The target is a PLAT domain-containing protein from Actinomycetes.

Target sequence: MMELNAESAIKAGGWDPRYAVTLAVAVQDGVAAALVDTNGDEADIDLDEYVRGPDGEWQEAGSGSADDQGTHWSWQMVSIWGRTSPGRTVEIEYLGVSHSTVALETGWWLFIAPSTDDSDALPRRIQR

Starting nanobody, numbered sequentially along the chain: EVQLVESGGGLVKPGGSLRLSCAASGFTFSSYLMAWFRQAPGKEREFVSAIRSDGRTLYADSVKGRFTISRDNAKNSLYLQMNSLRAEDTAVYYCAATPDGSTVSFNDVDKFYWGQGTLVTVSS

The two are predicted to dock like this:
């Protein structure tokens, strides 16, 4: 899969395109992730993880269950997601650095970063 | 069967140090992810630090640089060295364990085995 987007995330995860809805996609360097509402009712949300292969294609790297907010730590990446007002900027602190992302029209947002080999941290939403 | 027993909590002044220990039994310690969580009065339990079976470590931002997690697989023991302690570090600290899989969620507390906790109080 050369490009990760709302449509390709459903296909790559093997989800049923009649029901599944991509909630958010994030790409950072050689890692990527998608939040997928697998049934279209927001009852079963999955975080699907991808890494960029040596041929330049995105390859599945793992997955985990997700609620409407949370964090994951995997061998490839750290992730944080949640919901807020559509279009709102969400501030994230990770390894002492501020980052920002924007909630989509659905209100979903997702931030990822590649895992470090040494000492890592969970990303944290900065609340105001 | 699974048992996690924390020790080393106590009263310490701000800027001081404590070392927590967790003795584990009832599972193959060397193949598990081990973690520390804490719960301050009136707050939800929060992630502090984790160490995978291969030695990779993870820290909450609030403790990174001050706390050091380590494990001794020969002794089935997990440790937390806490330096530069602050009043906001006051909490009950819990040892936790889960099989070391691919992806870990620290919000899904049902996936962990838990100890009973040890109290750390940081007060002048």

All structures and binding outcomes here are computed predictions, not measurements.

## Mutant 1

Changing the binder's arginine 52 to glycine and threonine 103 to valine is predicted to hinder binding. In the starting design, our first reference, Arg52 (CDR2) rests against target Trp73 and Trp75, and Thr103 (CDR3) against target His72 and Ser74. The mutant has no reliable placement, perhaps from losing arginine's reach, threonine's hydroxyl, or both.

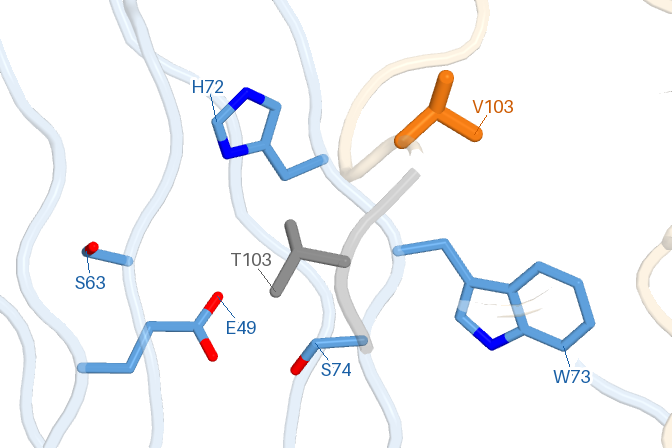
Threonine 103 (gray) to valine (orange), overlaid on the reference pose beside target His72 and Ser74 (blue). Throughout, dashed lines are the polar contacts of just the one model drawn; the text follows the consensus of the predictions, so the two can differ.

## Mutant 2

With leucine 58 to isoleucine and tyrosine 59 to threonine, both in CDR2, predicted affinity holds about steady. Ile58 still touches target Trp73, Asp120, Ala121 and Leu122. Thr59 loses tyrosine's packing against target Ser119 but keeps the backbone hydrogen bond to Asp120, suggesting the ring is dispensable. The reference stays.

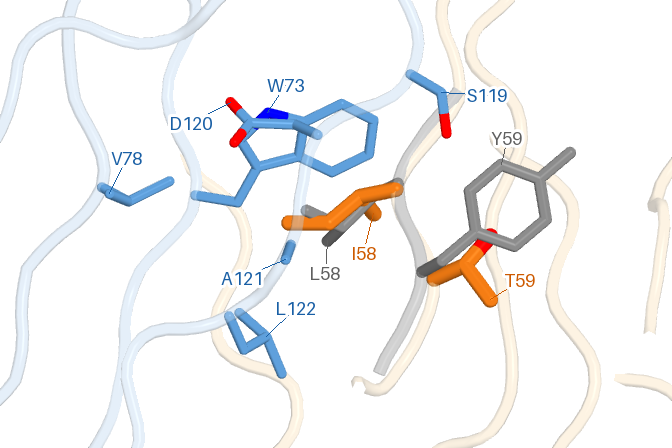
Leucine 58 to isoleucine and tyrosine 59 to threonine, near target Trp73 and Ser119 through Leu122.

## Mutant 3

Tyrosine 59 to lysine with phenylalanine 106 to tyrosine is likely a major setback. No convincing complex emerges. Phe106 in CDR3 ordinarily meets target Trp73 and Leu122, where a hydroxyl could be costly to bury, though the new charge at 59 may also matter.

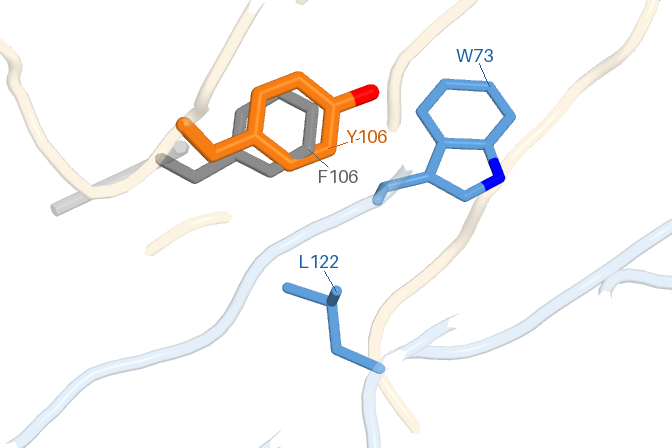
Phenylalanine 106 to tyrosine, overlaid on the reference pose beside target Trp73 and Leu122.

## Mutant 4

The predicted effect of leucine 33 to lysine and threonine 103 to lysine is strongly unfavorable. Leu33 in CDR1 gives target Trp73 a nonpolar partner, and Thr103 lies along the same target strand. Long, charged side chains plausibly fit poorly here, but the mutant's placement is uncertain.

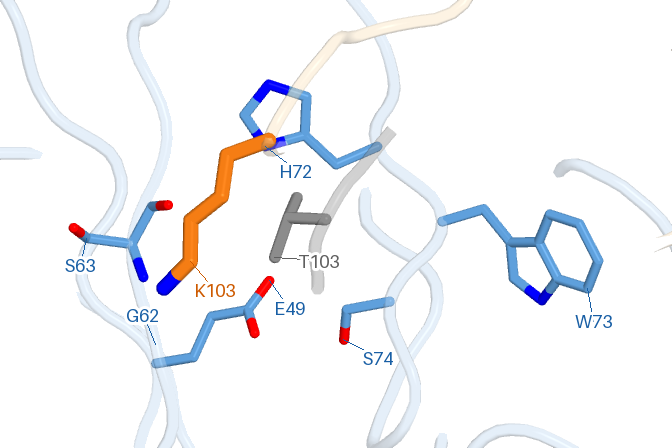
Threonine 103 to lysine, overlaid on the reference pose beside target His72 and Ser74.

## Mutant 5

Changing arginine 56 to lysine and asparagine 107 to aspartate is predicted to help binding. Arg56 in CDR2 contacts target Trp75 and forms a salt bridge with Asp117. The shorter Lys56 instead lies against target Trp73, pairs with Asp120, and hydrogen bonds to Ser115 and the Thr116 backbone.

In CDR3, Asn107 only grazes the target, whereas Asp107 meets target Gly70 and hydrogen bonds to Thr71's side chain and backbone. Binder Thr57 and Asp61 also gain hydrogen bonds. Either change could be responsible, and both enter the reference.

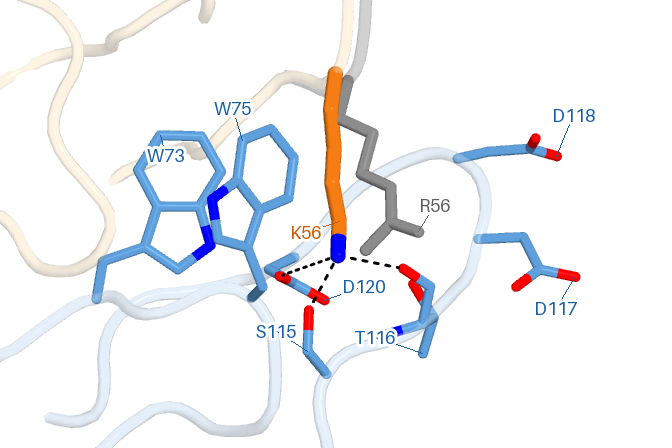
Arginine 56 to lysine, among target Trp73, Trp75, Asp117 and Asp120.

## Mutant 6

With leucine 33 to glycine and valine 104 to leucine, predicted affinity falls sharply. Both original residues engage target Trp73, Leu33 by packing and Val104 (CDR3) by backbone pairing. Glycine removes a side chain and leucine favors extended backbones less than valine, which may explain why no clear binding mode remains.

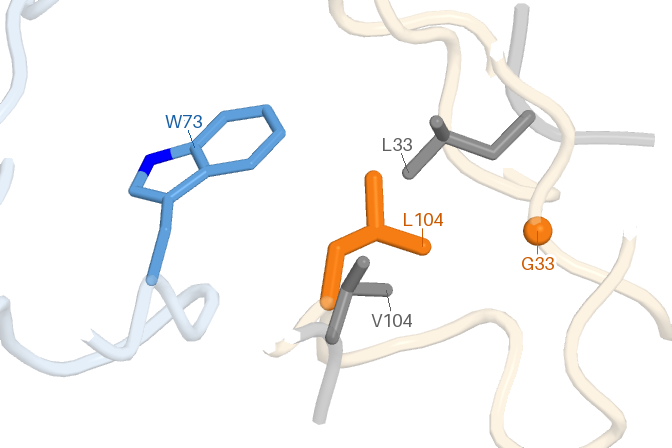
Leucine 33 to glycine and valine 104 to leucine, around target Trp73.

## Mutant 7

Serine 102 to proline, in CDR3, is likely an improvement. Both residues make a backbone hydrogen bond with target Trp75, so contacts alone don't explain it. Proline's ring may hold the loop in its binding shape while its carbonyl still accepts the bond. Pro102 joins the reference.

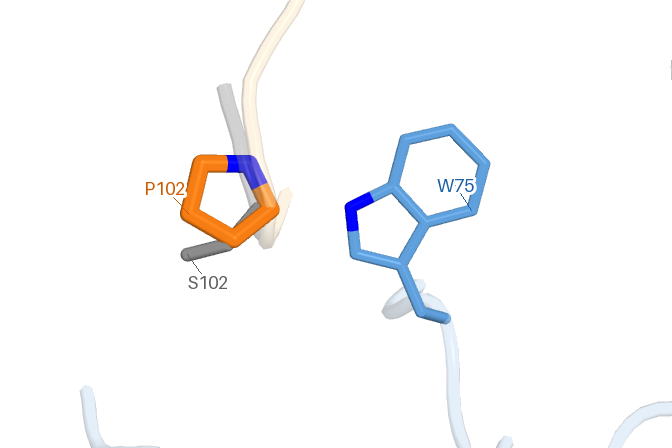
Serine 102 to proline, beside target Trp75.

## Mutant 8

For proline 102 to lysine plus valine 104 to isoleucine, the computed effect is very unfavorable. These positions pair with the target backbone at Trp75 and Trp73, and the mutant cannot be placed reliably. A looser loop or extra bulk could disturb that pairing.

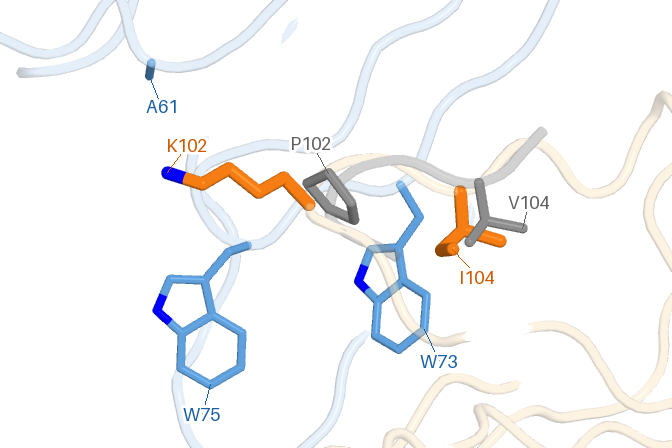
Proline 102 to lysine and valine 104 to isoleucine, near target Trp73 and Trp75.

## Mutant 9

Changing aspartate 54 to asparagine and leucine 58 to isoleucine helps predicted binding. Both CDR2 positions keep their contacts, with Asn54 against target Trp75, while binder Phe106 gains packing against target Leu122. Shedding a negative charge may suit this acidic surface, or isoleucine may fit more snugly. Neither is isolated, and both carry forward.

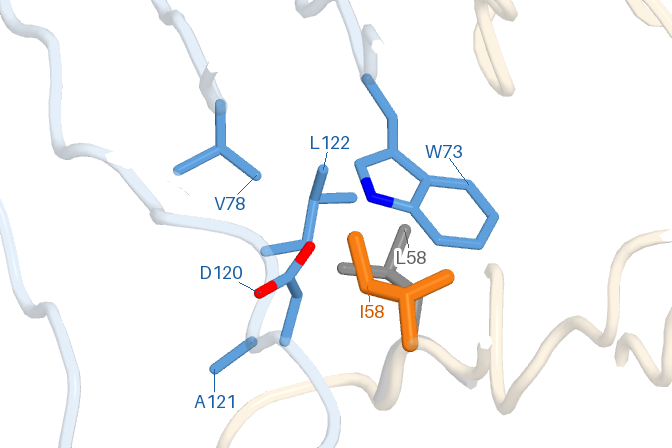
Leucine 58 to isoleucine, among target Trp73, Asp120, Ala121 and Leu122.

## Mutant 10

With threonine 103 to serine and serine 105 to lysine, expected affinity drops steeply. In the reference, Thr103 touches target His72 and Ser74, and Ser105 hydrogen bonds to the target's Thr71 backbone. Losing a methyl or adding a long charged chain may unseat CDR3, though no dependable structure shows how.

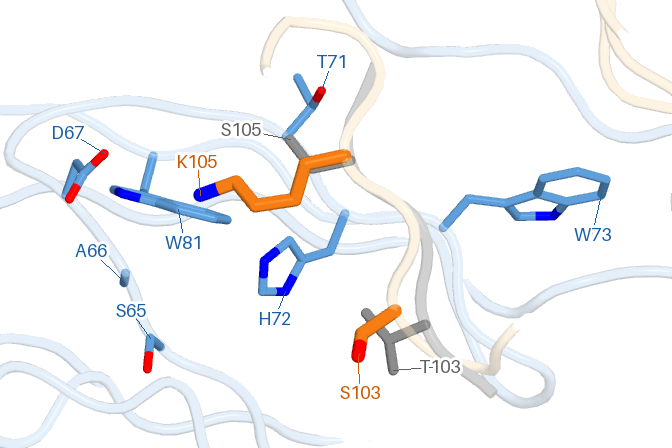
Threonine 103 to serine and serine 105 to lysine, overlaid on the reference pose near target Thr71 and His72.

## Mutant 11

Isoleucine 58 to phenylalanine is likely a large setback. Ile58 fits between target Trp73 and the Asp120 to Leu122 loop. This change alone leaves no credible complex, suggesting the space accepts a branched aliphatic chain but not a rigid ring.

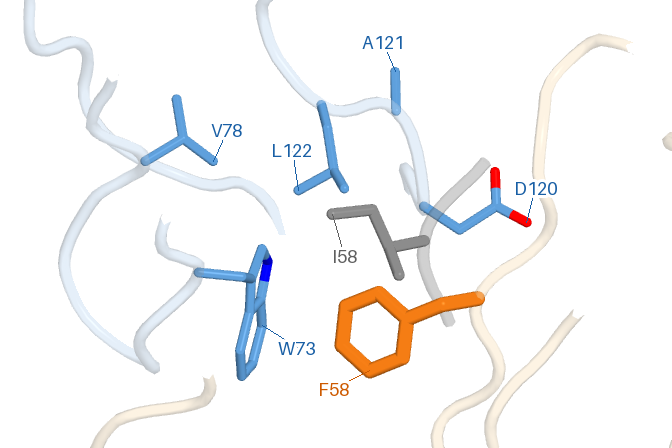
Isoleucine 58 to phenylalanine, near target Trp73, Val78 and Leu122.

## Mutant 12

The modelled effect of lysine 56 to glutamine and threonine 57 to arginine is strongly unfavorable. Both original residues hold target Asp120, Lys56 by a salt bridge and Thr57 through the backbone. Glutamine lacks the charge and arginine may crowd the pairing, but the binding geometry is unresolved.

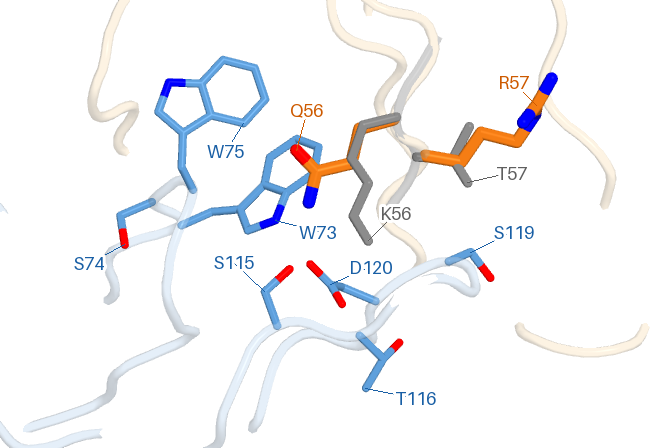
Lysine 56 to glutamine and threonine 57 to arginine, overlaid on the reference pose near target Trp73 and Asp120.

## Mutant 13

Changing arginine 52 to isoleucine and lysine 56 to asparagine is predicted to hinder binding severely. Isoleucine cannot replace Arg52's hydrogen bond to the target's Trp73 backbone, nor asparagine the salt bridge to target Asp120. Removing positive charge near an acidic loop may be why the binder finds no settled position.

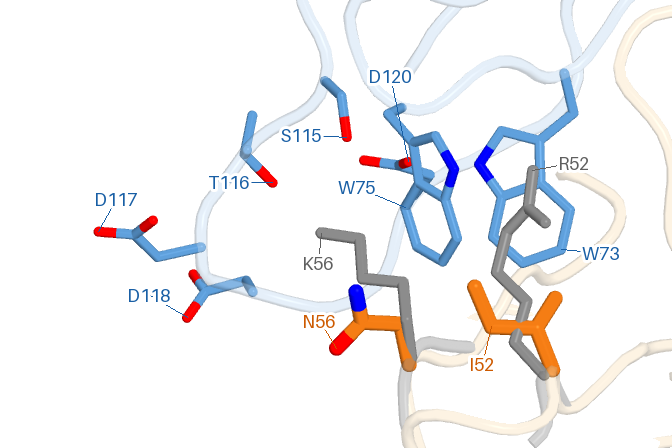
Arginine 52 to isoleucine and lysine 56 to asparagine, overlaid on the reference pose near target Trp73, Trp75 and Asp120.

## Mutant 14

With threonine 57 to valine, predicted affinity falls a long way. The backbone hydrogen bond to target Asp120 disappears, and the binder's framework Lys64 loses its packing against target Leu95 and Ala121. Valine is nearly threonine's shape, so the hydroxyl probably helps position this backbone.

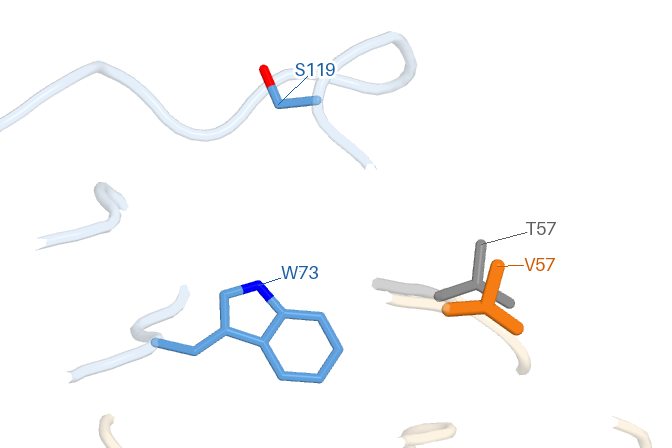
Threonine 57 to valine, beside target Trp73 and Ser119.

## Mutant 15

Reverting isoleucine 58 to leucine and proline 102 to serine is likely a setback. Both keep their contacts, but binder Lys64 loses target Leu95 and binder Phe106 loses target Leu122, while framework Asp61 picks up target Tyr94. The nanobody seems to sit differently, and the result fits proline's earlier benefit.

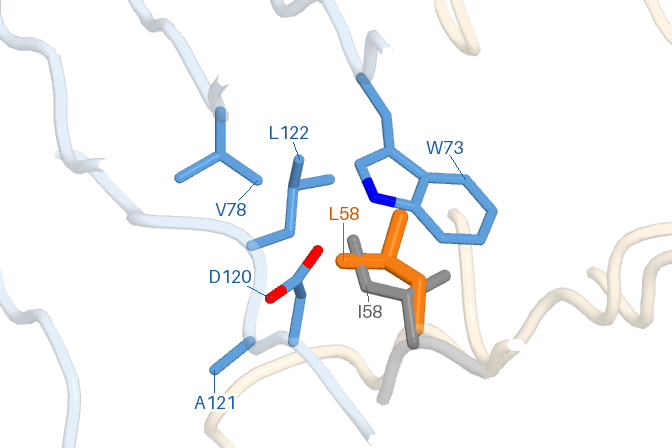
Isoleucine 58 to leucine, near target Trp73, Ala121 and Leu122.

## Mutant 16

The predicted effect of alanine 50 to leucine, in CDR2, is highly unfavorable. Ala50 only brushes target Trp73, yet enlarging it leaves no trustworthy complex. A light contact need not mean spare room: leucine probably crowds the tryptophan or neighboring binder residues.

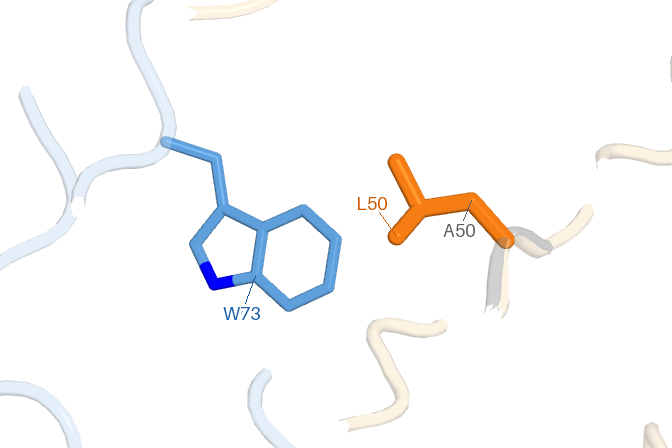
Alanine 50 to leucine, overlaid on the reference pose beside target Trp73.

## Mutant 17

Changing arginine 52 to methionine and valine 104 to tryptophan greatly hinders predicted binding. Both original residues hydrogen bond to the target's Trp73 backbone. Methionine lacks arginine's donors and tryptophan may obstruct the pairing, though the mutant's orientation is too uncertain to tell.

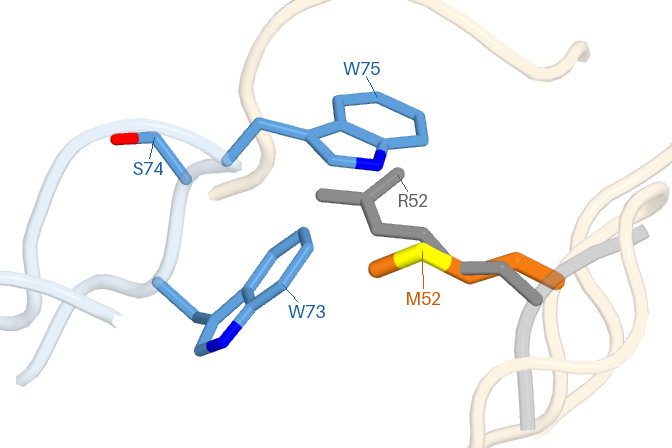
Arginine 52 to methionine, near target Trp73, Ser74 and Trp75.

## Mutant 18

With threonine 57 to lysine and threonine 103 to serine, computed affinity falls heavily. No well-defined complex remains. Lysine may upset the backbone pairing with target Asp120, while serine offers less surface to target His72 and Ser74.

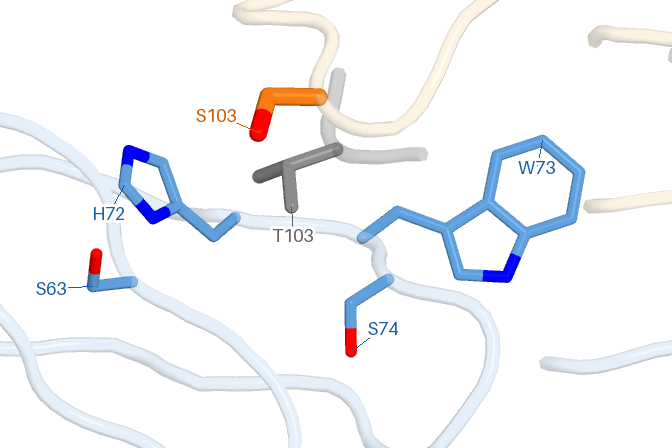
Threonine 103 to serine, overlaid on the reference pose beside target His72 and Ser74.

## What the predictions favor

The best design is mutant 9, with Asn54, Lys56, Ile58, Pro102 and Asp107, and it is predicted to bind far better than the start.

Final sequence: EVQLVESGGGLVKPGGSLRLSCAASGFTFSSYLMAWFRQAPGKEREFVSAIRSNGKTIYADSVKGRFTISRDNAKNSLYLQMNSLRAEDTAVYYCAATPDGPTVSFDDVDKFYWGQGTLVTVSS

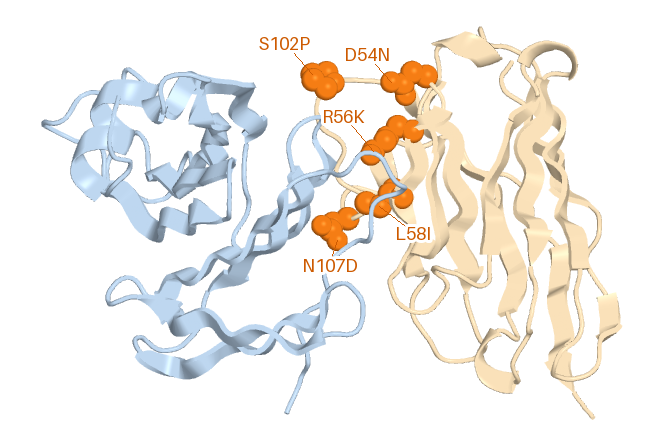
The final complex, with the target pale blue, the binder pale orange and side chains that differ from the start as orange spheres.

The predictions favor a binder that surrounds target Trp73 and pairs with the backbone on either side. Binder Leu33, Ile58 and Phe106 supply nonpolar packing, while Arg52 spans both target tryptophans. CDR3 follows target Thr71 to Trp75, with rigid proline preferred at 102, compact residues at 103 to 105, and a hydrogen-bonding aspartate at 107. CDR2 holds the target's acidic loop through a positive Lys56 and the backbones of Thr57 and Tyr59.

The clearest things to avoid are bulk at binder position 50, an aromatic ring at 58 and losing threonine's hydroxyl at 57. Paired changes also argue, less directly, against removing the positive charges at 52 and 56, replacing Leu33, enlarging Val104, or putting lysine at 102, 103 or 105.